Side-chain replacements in a nanobody against an Aquirhabdus glutaredoxin family protein

The starting design is a 124-residue nanobody (VHH) modelled against a glutaredoxin family protein from Aquirhabdus, possibly a single domain of it. All structures and binding effects here are inferred by computation, and none is measured.

Target: MTWILYATQGCHLCENATLLLQQLAMARFVDWYHQDIIDLAQEETERLGLFIPVLKIKHEEHHWPFSLVELIQWHQEQHQTAVQIPSEILKSTD

Starting design: QVQLVESGGGLVQAGDSLRLACAASGIKYPVQSMGWFRQAPGKEREYIARINLGGGTTYYADSVKGRYTISRDNAKNTAYLQMNSLKPEDTANYYCAAGRSFFFLESEEFYNYWGQGTQVTVSS

Folding the sequences together gives this model.
Amino acid sequence: MTWILYATQGCHLCENATLLLQQLAMARFVDWYHQDIIDLAQEETERLGLFIPVLKIKHEEHHWPFSLVELIQWHQEQHQTAVQIPSEILKSTD
Amino acid sequence: QVQLVESGGGLVQAGDSLRLACAASGIKYPVQSMGWFRQAPGKEREYIARINLGGGTTYYADSVKGRYTISRDNAKNTAYLQMNSLKPEDTANYYCAAGRSFFFLESEEFYNYWGQGTQVTVSS
Repeated sequence: MTWILYATQGCHLCENATLLLQQLAMARFVDWYHQDIIDLAQEETERLGLFIPVLKIKHEEHHWPFSLVELIQWHQEQHQTAVQIPSEILKSTD
Repeated sequence: QVQLVESGGGLVQAGDSLRLACAASGIKYPVQSMGWFRQAPGKEREYIARINLGGGTTYYADSVKGRYTISRDNAKNTAYLQMNSLKPEDTANYYCAAGRSFFFLESEEFYNYWGQGTQVTVSS
């Protein structure tokens, strides 16, 4: 499952969200990419522009602020299978 | 899986121009940005230019500003690096990189995919 971070250039909060997601991606827990809101239809650009960074997971949108702990929890909700989340990450996010 | 293939390298004389191309294939998720890095013998790899594929915004390292131009062809998933007024100090292995992010792209760690490099040699 690939997560989408809605963002745009010049958004300082989007940079903060990017650093959190990159931390999880470096640990290979999530796969994610940016969607620049300027590339969307005008109605979506205007809607999302009030709330960026916005993280889309499946059909749900999560508005900033969100924490590393929340990101881990959302990943766990999607992946209740044989994949083990290292205890080091769970401890560091509490 | 995304694969990046660089082309256009070679041996040229000082003052010449070259155009490098970087073609991305195997796209399953959007590539948001493409960039060029270079590594001269005995030196660390350095960032030289990048382009955001969605909006087309370009950025350049000071060392190449005014001489290099990065551009794109989104239909071909290809970025180009036009290098003009080449100097012997531009001699390096040139690497294309692509990322699914458009922040922090002077840093290698924010690029997800890398080409194998193409050699550019500028003789005096």

Numbering is sequential along each chain, not by an antibody scheme. The binder's CDR3 lies along the target strand carrying W32 to D36 and reaches across to the helix bearing E15, T18, L19 and Q22. CDR1 meets the same strand at target Y33 and H34. Each mutant is made from, and compared with, the best design so far, called the reference.

1. Binder S101->F. This CDR3 serine hydrogen-bonds to target H34. With F101 in place, the binder is predicted to outperform the reference. The ring gives up the hydrogen bond but lies against target Q22, W32, Y33 and H34, spanning helix and strand. Covering this largely aromatic patch is probably worth more than the polar contact. F101 is carried forward.

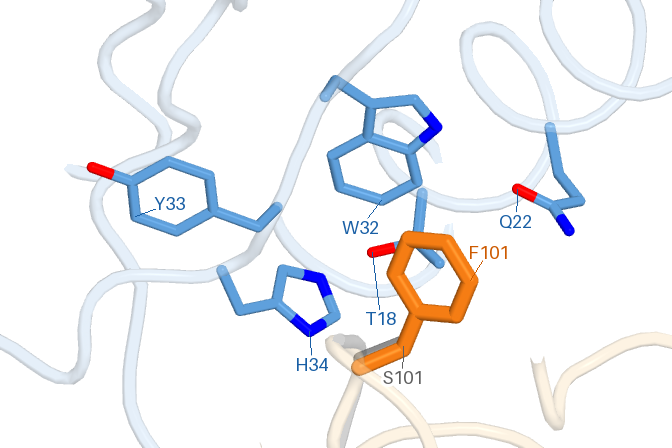
Binder S101->F beside target Q22, W32, Y33 and H34, with the old side chain gray, the new one orange and target residues blue. These views use one predicted model apiece and draw its polar contacts as dashes; the discussion ignores those that don't recur across predictions.

2. Binder F102->S. The CDR3 ring touches target A7, T8, H34 and D36, while its backbone hydrogen-bonds to Q9 and H34. Under this variant, interaction with the target is expected to be strongly disfavoured. No reliable binding arrangement emerges. Serine offers the same backbone groups, so the missing side-chain bulk is the likely cause. F102 stays.

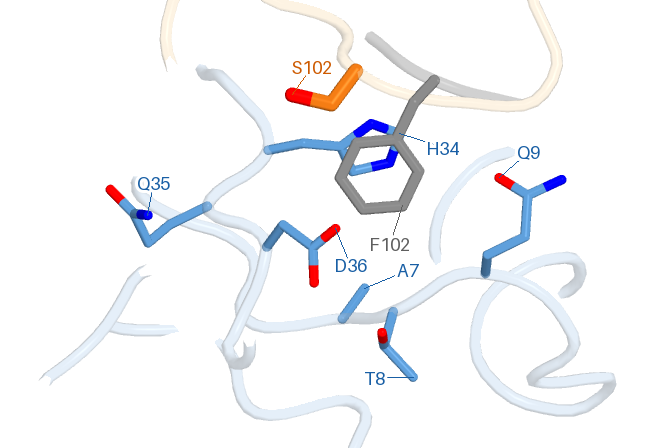
Binder F102->S with target A7, T8, Q9, H34 and D36.

3. Binder F103->L. This CDR3 residue rests against target C14, E15, T18 and H34. The replacement is a predicted loss for binding. Leucine keeps C14, E15 and H34 but misses T18, suggesting that the site needs the ring's reach as well as its hydrophobicity. F103 stays.

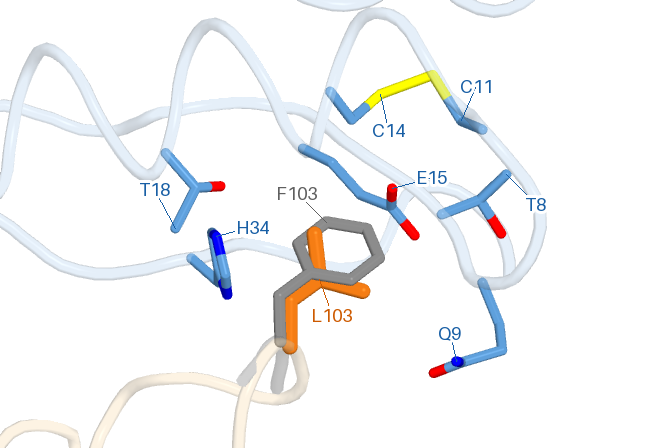
Binder F103->L with target C14, E15, T18 and H34.

4. Binder Q32->L. In CDR1, the glutamine touches target H34 and hydrogen-bonds to its backbone. Against the reference, predicted binding is about a tie. Leucine still touches H34 without the hydrogen bond, which therefore seems to add little net benefit. The reference keeps Q32.

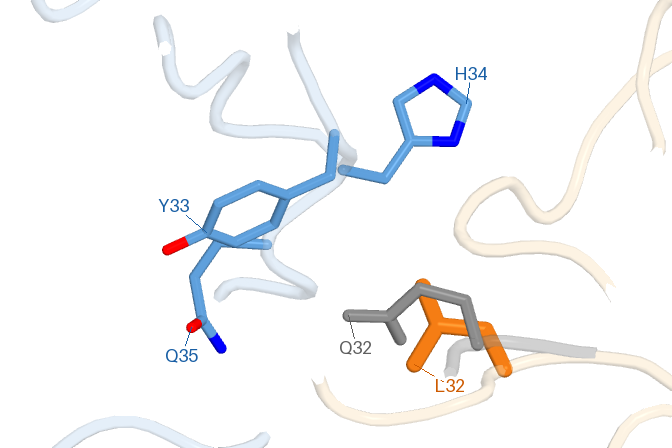
Binder Q32->L with target Y33, H34 and Q35.

5. Binder Y59->F. This CDR2 tyrosine only grazes target Q9. With F59 in place, the binder roughly matches the reference in the prediction. Without the hydroxyl it makes no persistent target contact, and there was apparently little to lose. Y59 stays.

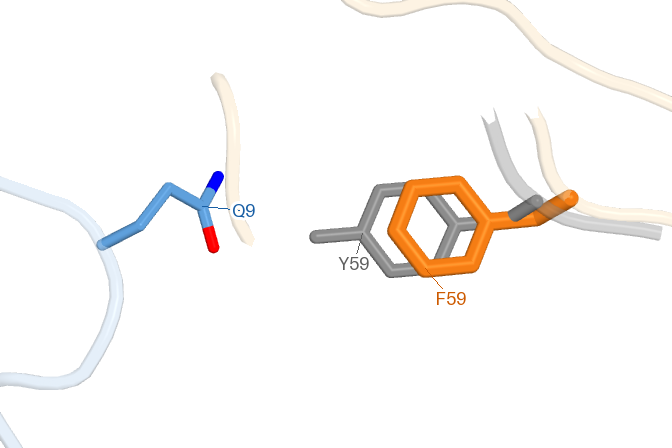
Binder Y59->F with target Q9.

6. Binder F102->Y and F103->Y. F102 sits among target A7, T8, H34 and D36, and F103 among C14, E15, T18 and H34. Under this variant, the computed interaction is strongly disfavoured. The complex cannot be modelled with confidence. An added hydroxyl needs room and a hydrogen-bond partner, which either site may lack, but the pair does not reveal which. Neither is kept.

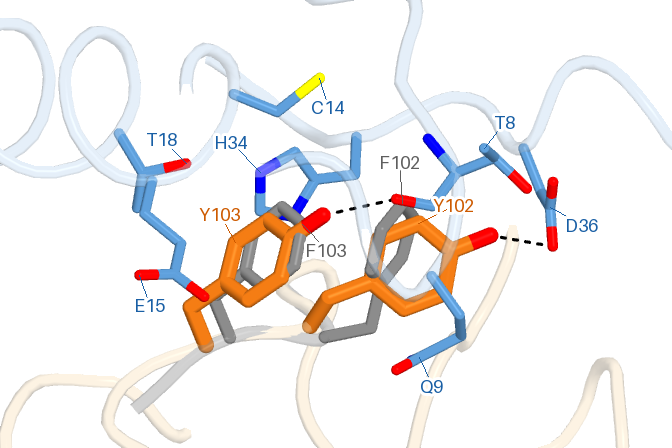
Binder F102->Y and F103->Y with target T8, Q9, C14, E15, T18, H34 and D36.

7. Binder F101->W and F102->Y. F101 covers target Q22, W32, Y33 and H34, and F102 the neighbouring site around A7, T8 and D36. The pair is a large predicted loss for binding. No dependable placement is found, perhaps because the larger rings crowd the interface. Y102 is shared with mutant 6, making it a suspect, though it is not tested alone. Both are dropped.

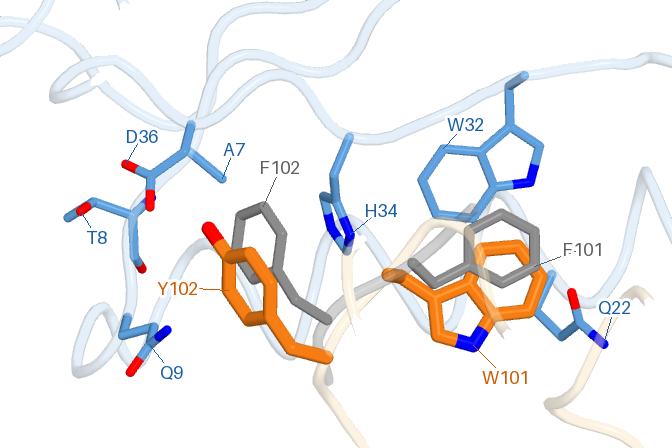
Binder F101->W and F102->Y with target A7, T8, Q22, W32, H34 and D36.

8. Binder R100->L. The CDR3 arginine forms a salt bridge with target D31, leans on Y33 and pairs its backbone with that of H34. Set against the reference, the mutant has the advantage in predicted binding. Leucine loses the salt bridge but keeps the rest, and binder F102 gains side-chain contact with target Q9. An ion pair may barely repay the cost of shedding water, whereas leucine can meet the Y33 ring without that cost. L100 is carried forward.

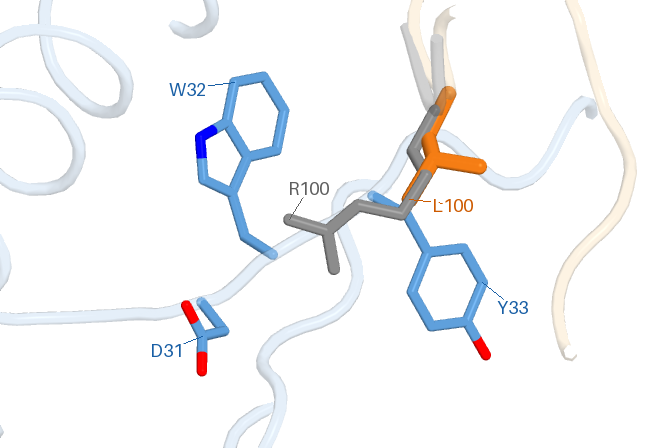
Binder R100->L with target D31, W32 and Y33.

9. Binder F101->L. The ring spans target Q22, W32, Y33 and H34. With L101 in place, the binder is predicted to underperform the reference. Leucine holds the strand residues but loses Q22, and binder F110 loses its contact with target T18. The smaller side chain seems less able to tie strand and helix together. F101 stays.

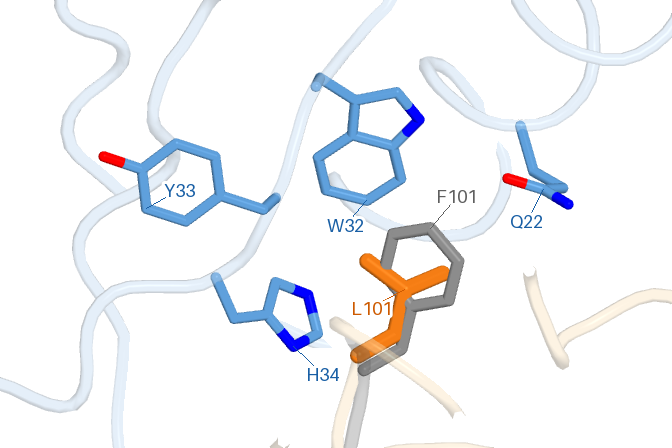
Binder F101->L with target Q22, W32, Y33 and H34.

10. Binder F102->T. F102 now touches target A7, T8, Q9, H34 and D36, with backbone hydrogen bonds to Q9 and H34. Under this variant, interaction is expected to be heavily disfavoured. As with serine, the model finds no trustworthy complex. A short, polar side chain probably leaves this site unfilled. F102 stays.

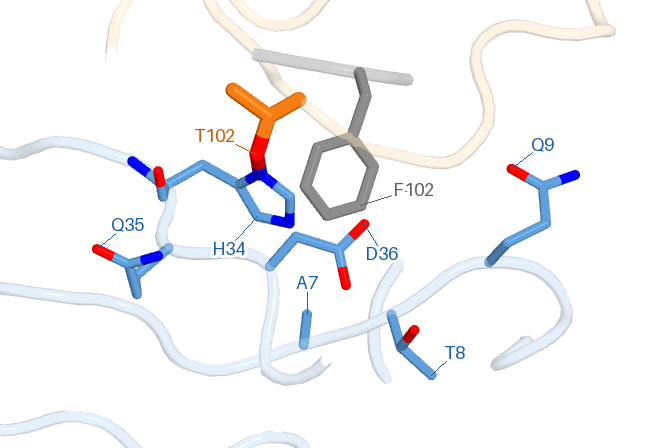
Binder F102->T with target A7, T8, Q9, H34 and D36.

11. Binder Y29->H and N52->S. In CDR1, Y29 touches target T2 and Y33 and hydrogen-bonds to T2, while N52 in CDR2 just brushes Q9. The pair is roughly binding-neutral in the prediction. H29 keeps only Y33, and S52 has no lasting contact. The T2 and Q9 contacts made by these residues appear dispensable. Neither replacement is adopted.

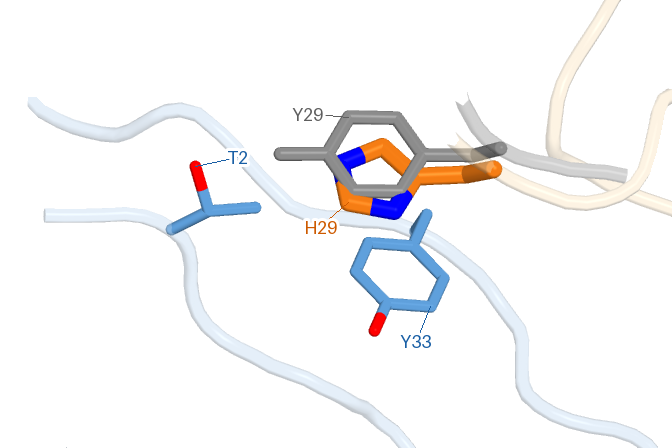
Binder Y29->H with target T2 and Y33.

12. Binder Y29->V and E109->N. Y29 contacts target T2 and Y33, while E109 in CDR3 touches M26 and hydrogen-bonds to Q22 through its backbone. In predicted binding, the advantage goes to the reference. V29 keeps only Y33, and N109 retains the glutamate's contacts. Mutant 11 also loses T2, without evident cost, so the contacts do not explain this result. Both are dropped.

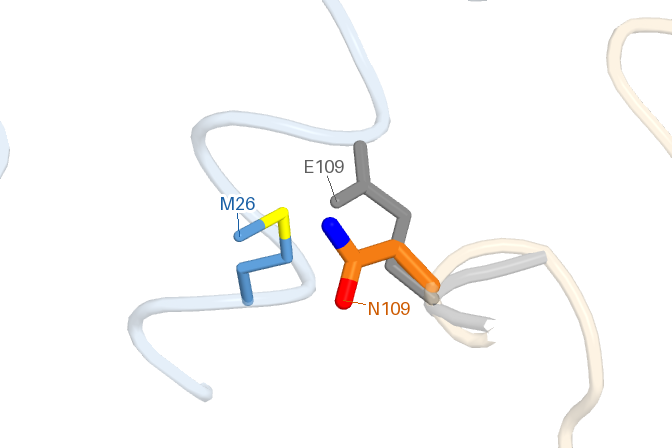
Binder E109->N with target M26.

13. Binder F101->Y and F110->L. F101 covers target Q22 and W32 to H34, and F110 in CDR3 lies on the helix at T18 and Q22. With both in place, the binder is predicted to fall far short of the reference. Y101 loses Q22 and H34, and L110 loses T18. Binder F102 also loses its hydrogen bond to target Q9, and binder E109 its hold on Q22 and M26. Such widespread change suggests a shifted loop, caused by either replacement or both. Neither is kept.

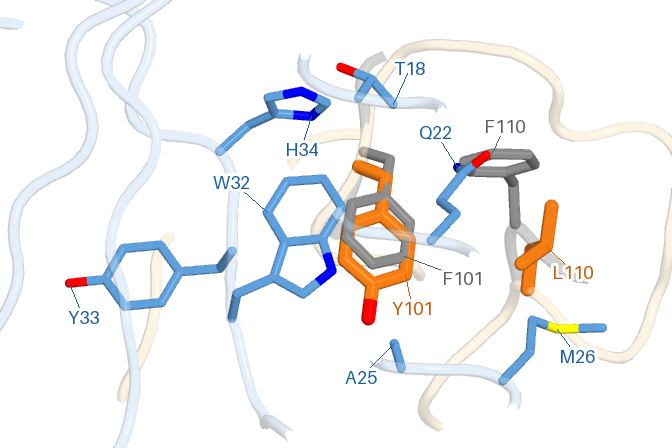
Binder F101->Y and F110->L with target T18, Q22, M26, W32, Y33 and H34.

14. Binder L100->V and F110->W. L100 touches target Y33 and pairs with the H34 backbone, while F110 touches T18 and Q22. Under this variant, the computed interaction is essentially unaffected. V100 keeps the leucine's contacts, and W110 adds target L19. Elsewhere, binder F101, F102 and E109 lose side-chain contact with target Q22, Q9 and M26, respectively, so gains and losses may cancel. The reference stands.

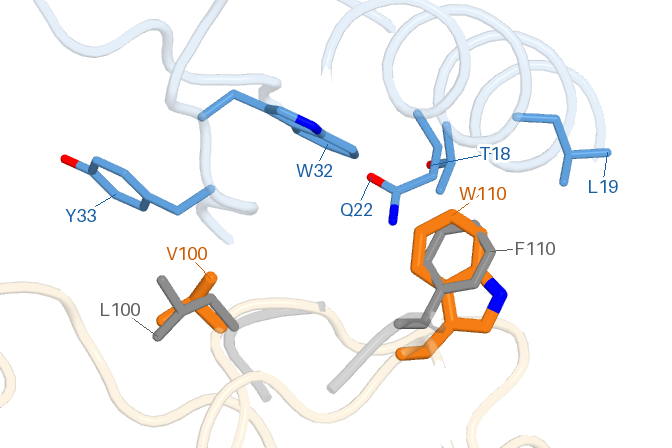
Binder L100->V and F110->W with target T18, L19, Q22, W32 and Y33.

15. Binder L100->Y and F110->I. The old residues again meet target Y33 and H34, and T18 and Q22, respectively. The pair is a large loss for predicted binding. Y100 preserves the strand contacts, but I110 scarcely reaches Q22. Binder F101 and E109 both let go of target Q22, and E109 of M26 too. A loosened grip on the helix is the likely problem, though neither replacement is isolated. Both are dropped.

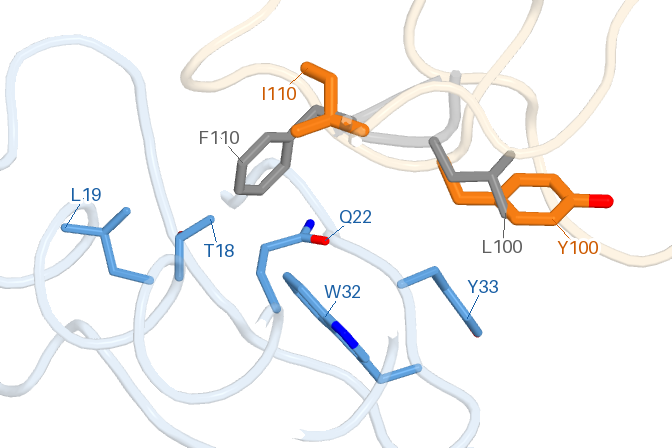
Binder L100->Y and F110->I with target T18, L19, Q22, W32 and Y33.

16. Binder F103->N and F110->T. Both rings touch target T18, with F103 also meeting C14, E15 and H34, and F110 meeting Q22. Compared for predicted binding, the reference has a wide advantage. The mutant yields no credible bound structure. Small polar side chains presumably remove too much nonpolar cover from the helix, in shares that cannot be separated. Neither is kept.

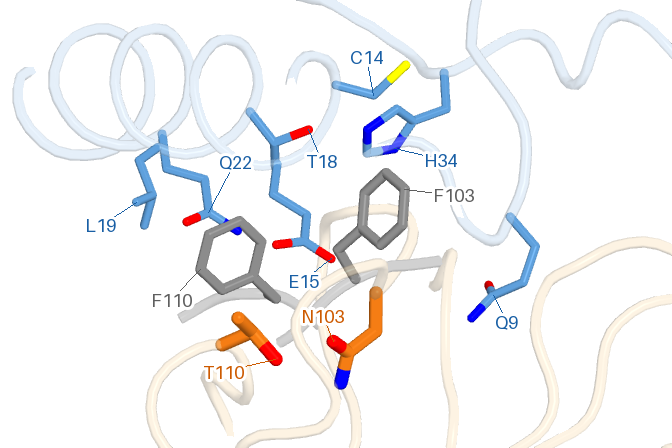
Binder F103->N and F110->T with target C14, E15, T18, Q22 and H34.

17. Binder F102->M and F110->M. F102 occupies the site formed by target A7, T8, Q9, H34 and D36, and F110 touches T18 and Q22. With both methionines in place, the binder is predicted to outperform the reference. M102 keeps all the ring's contacts and the backbone hydrogen bonds, while M110 keeps only Q22. Long, flexible, nonpolar side chains may fit more comfortably, but the contacts do not explain the gain and neither replacement can take the credit alone. Both are carried forward.

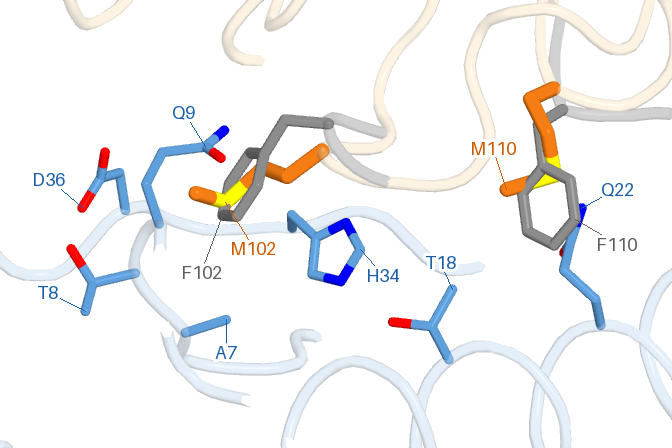
Binder F102->M and F110->M with target A7, T8, Q9, T18, Q22, H34 and D36.

18. Binder G54->S. This CDR2 glycine has no regular contact with the target. Under this variant, interaction is expected to be largely unaffected. S54 hydrogen-bonds to target D36, and binder F103 gains contact with target Q9. A hydrogen bond at the rim may do little more than replace one to water. G54 stays.

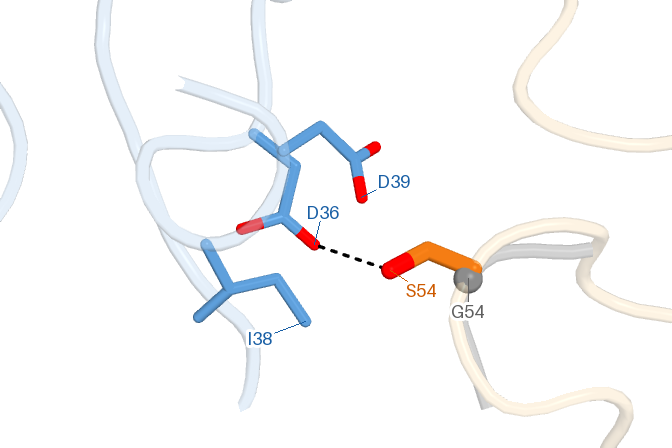
Binder G54->S with target D36, I38 and D39.

19. Binder P30->R and F104->I. P30 in CDR1 rests on target Y33, and F104 in CDR3 covers E15, T18 and L19. The pair is a large predicted loss for binding. The model cannot place the mutant reliably. Arginine removes proline's backbone constraint and isoleucine offers less surface to the helix, and either could be responsible. Both are dropped.

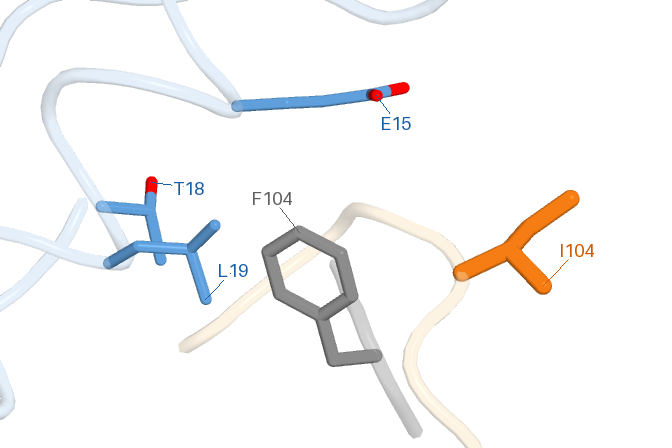
Binder F104->I, laid onto the earlier design's pose, with target E15, T18 and L19.

The best design overall is mutant 17, carrying R100->L, S101->F, F102->M and F110->M. Its interface is modelled with confidence, and it is predicted to bind far better than the starting design.

Final design: QVQLVESGGGLVQAGDSLRLACAASGIKYPVQSMGWFRQAPGKEREYIARINLGGGTTYYADSVKGRYTISRDNAKNTAYLQMNSLKPEDTANYYCAAGLFMFFLESEEMYNYWGQGTQVTVSS

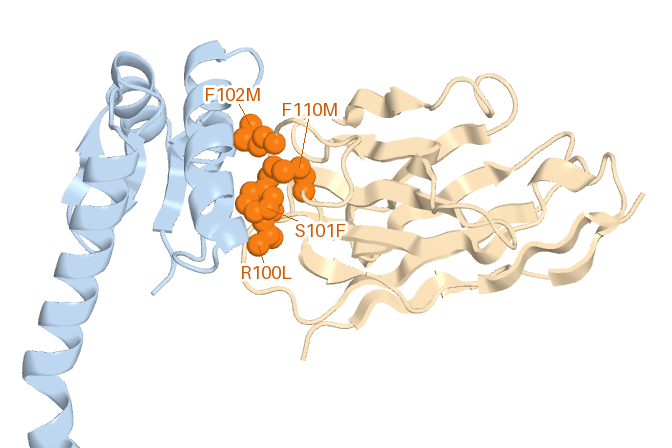
The whole final complex, with the target pale blue, the binder pale orange and side chains that differ from the start as orange spheres.

Against this target, the predictions favour a nonpolar CDR3 stretch at binder positions 100 to 104, held by backbone hydrogen bonds to target H34 and Q9. Position 100 does well with leucine against target Y33 and needs no salt bridge to D31. Position 101 favours phenylalanine, which links target Q22 to W32, Y33 and H34. Position 102 needs a sizeable nonpolar side chain, phenylalanine or methionine, among target A7, T8, Q9, H34 and D36. Phenylalanine at 103 covers the helix better than leucine. F104 beside it and P30 on target Y33 are best retained, though they are tested only together. Position 110, by target Q22, accommodates phenylalanine, methionine or tryptophan, the last two seen only in paired replacements.

The predictions argue against small polar residues at binder position 102. Mutants with tyrosine at 100 to 103, tryptophan at 101, asparagine at 103, or leucine, isoleucine or threonine at 110 also fare much worse, although each carries a second replacement that clouds the cause. Adding or removing peripheral hydrogen bonds in CDR1 and CDR2 generally changes little. Predicted binding depends most on how closely CDR3 fits across the target's strand and helix.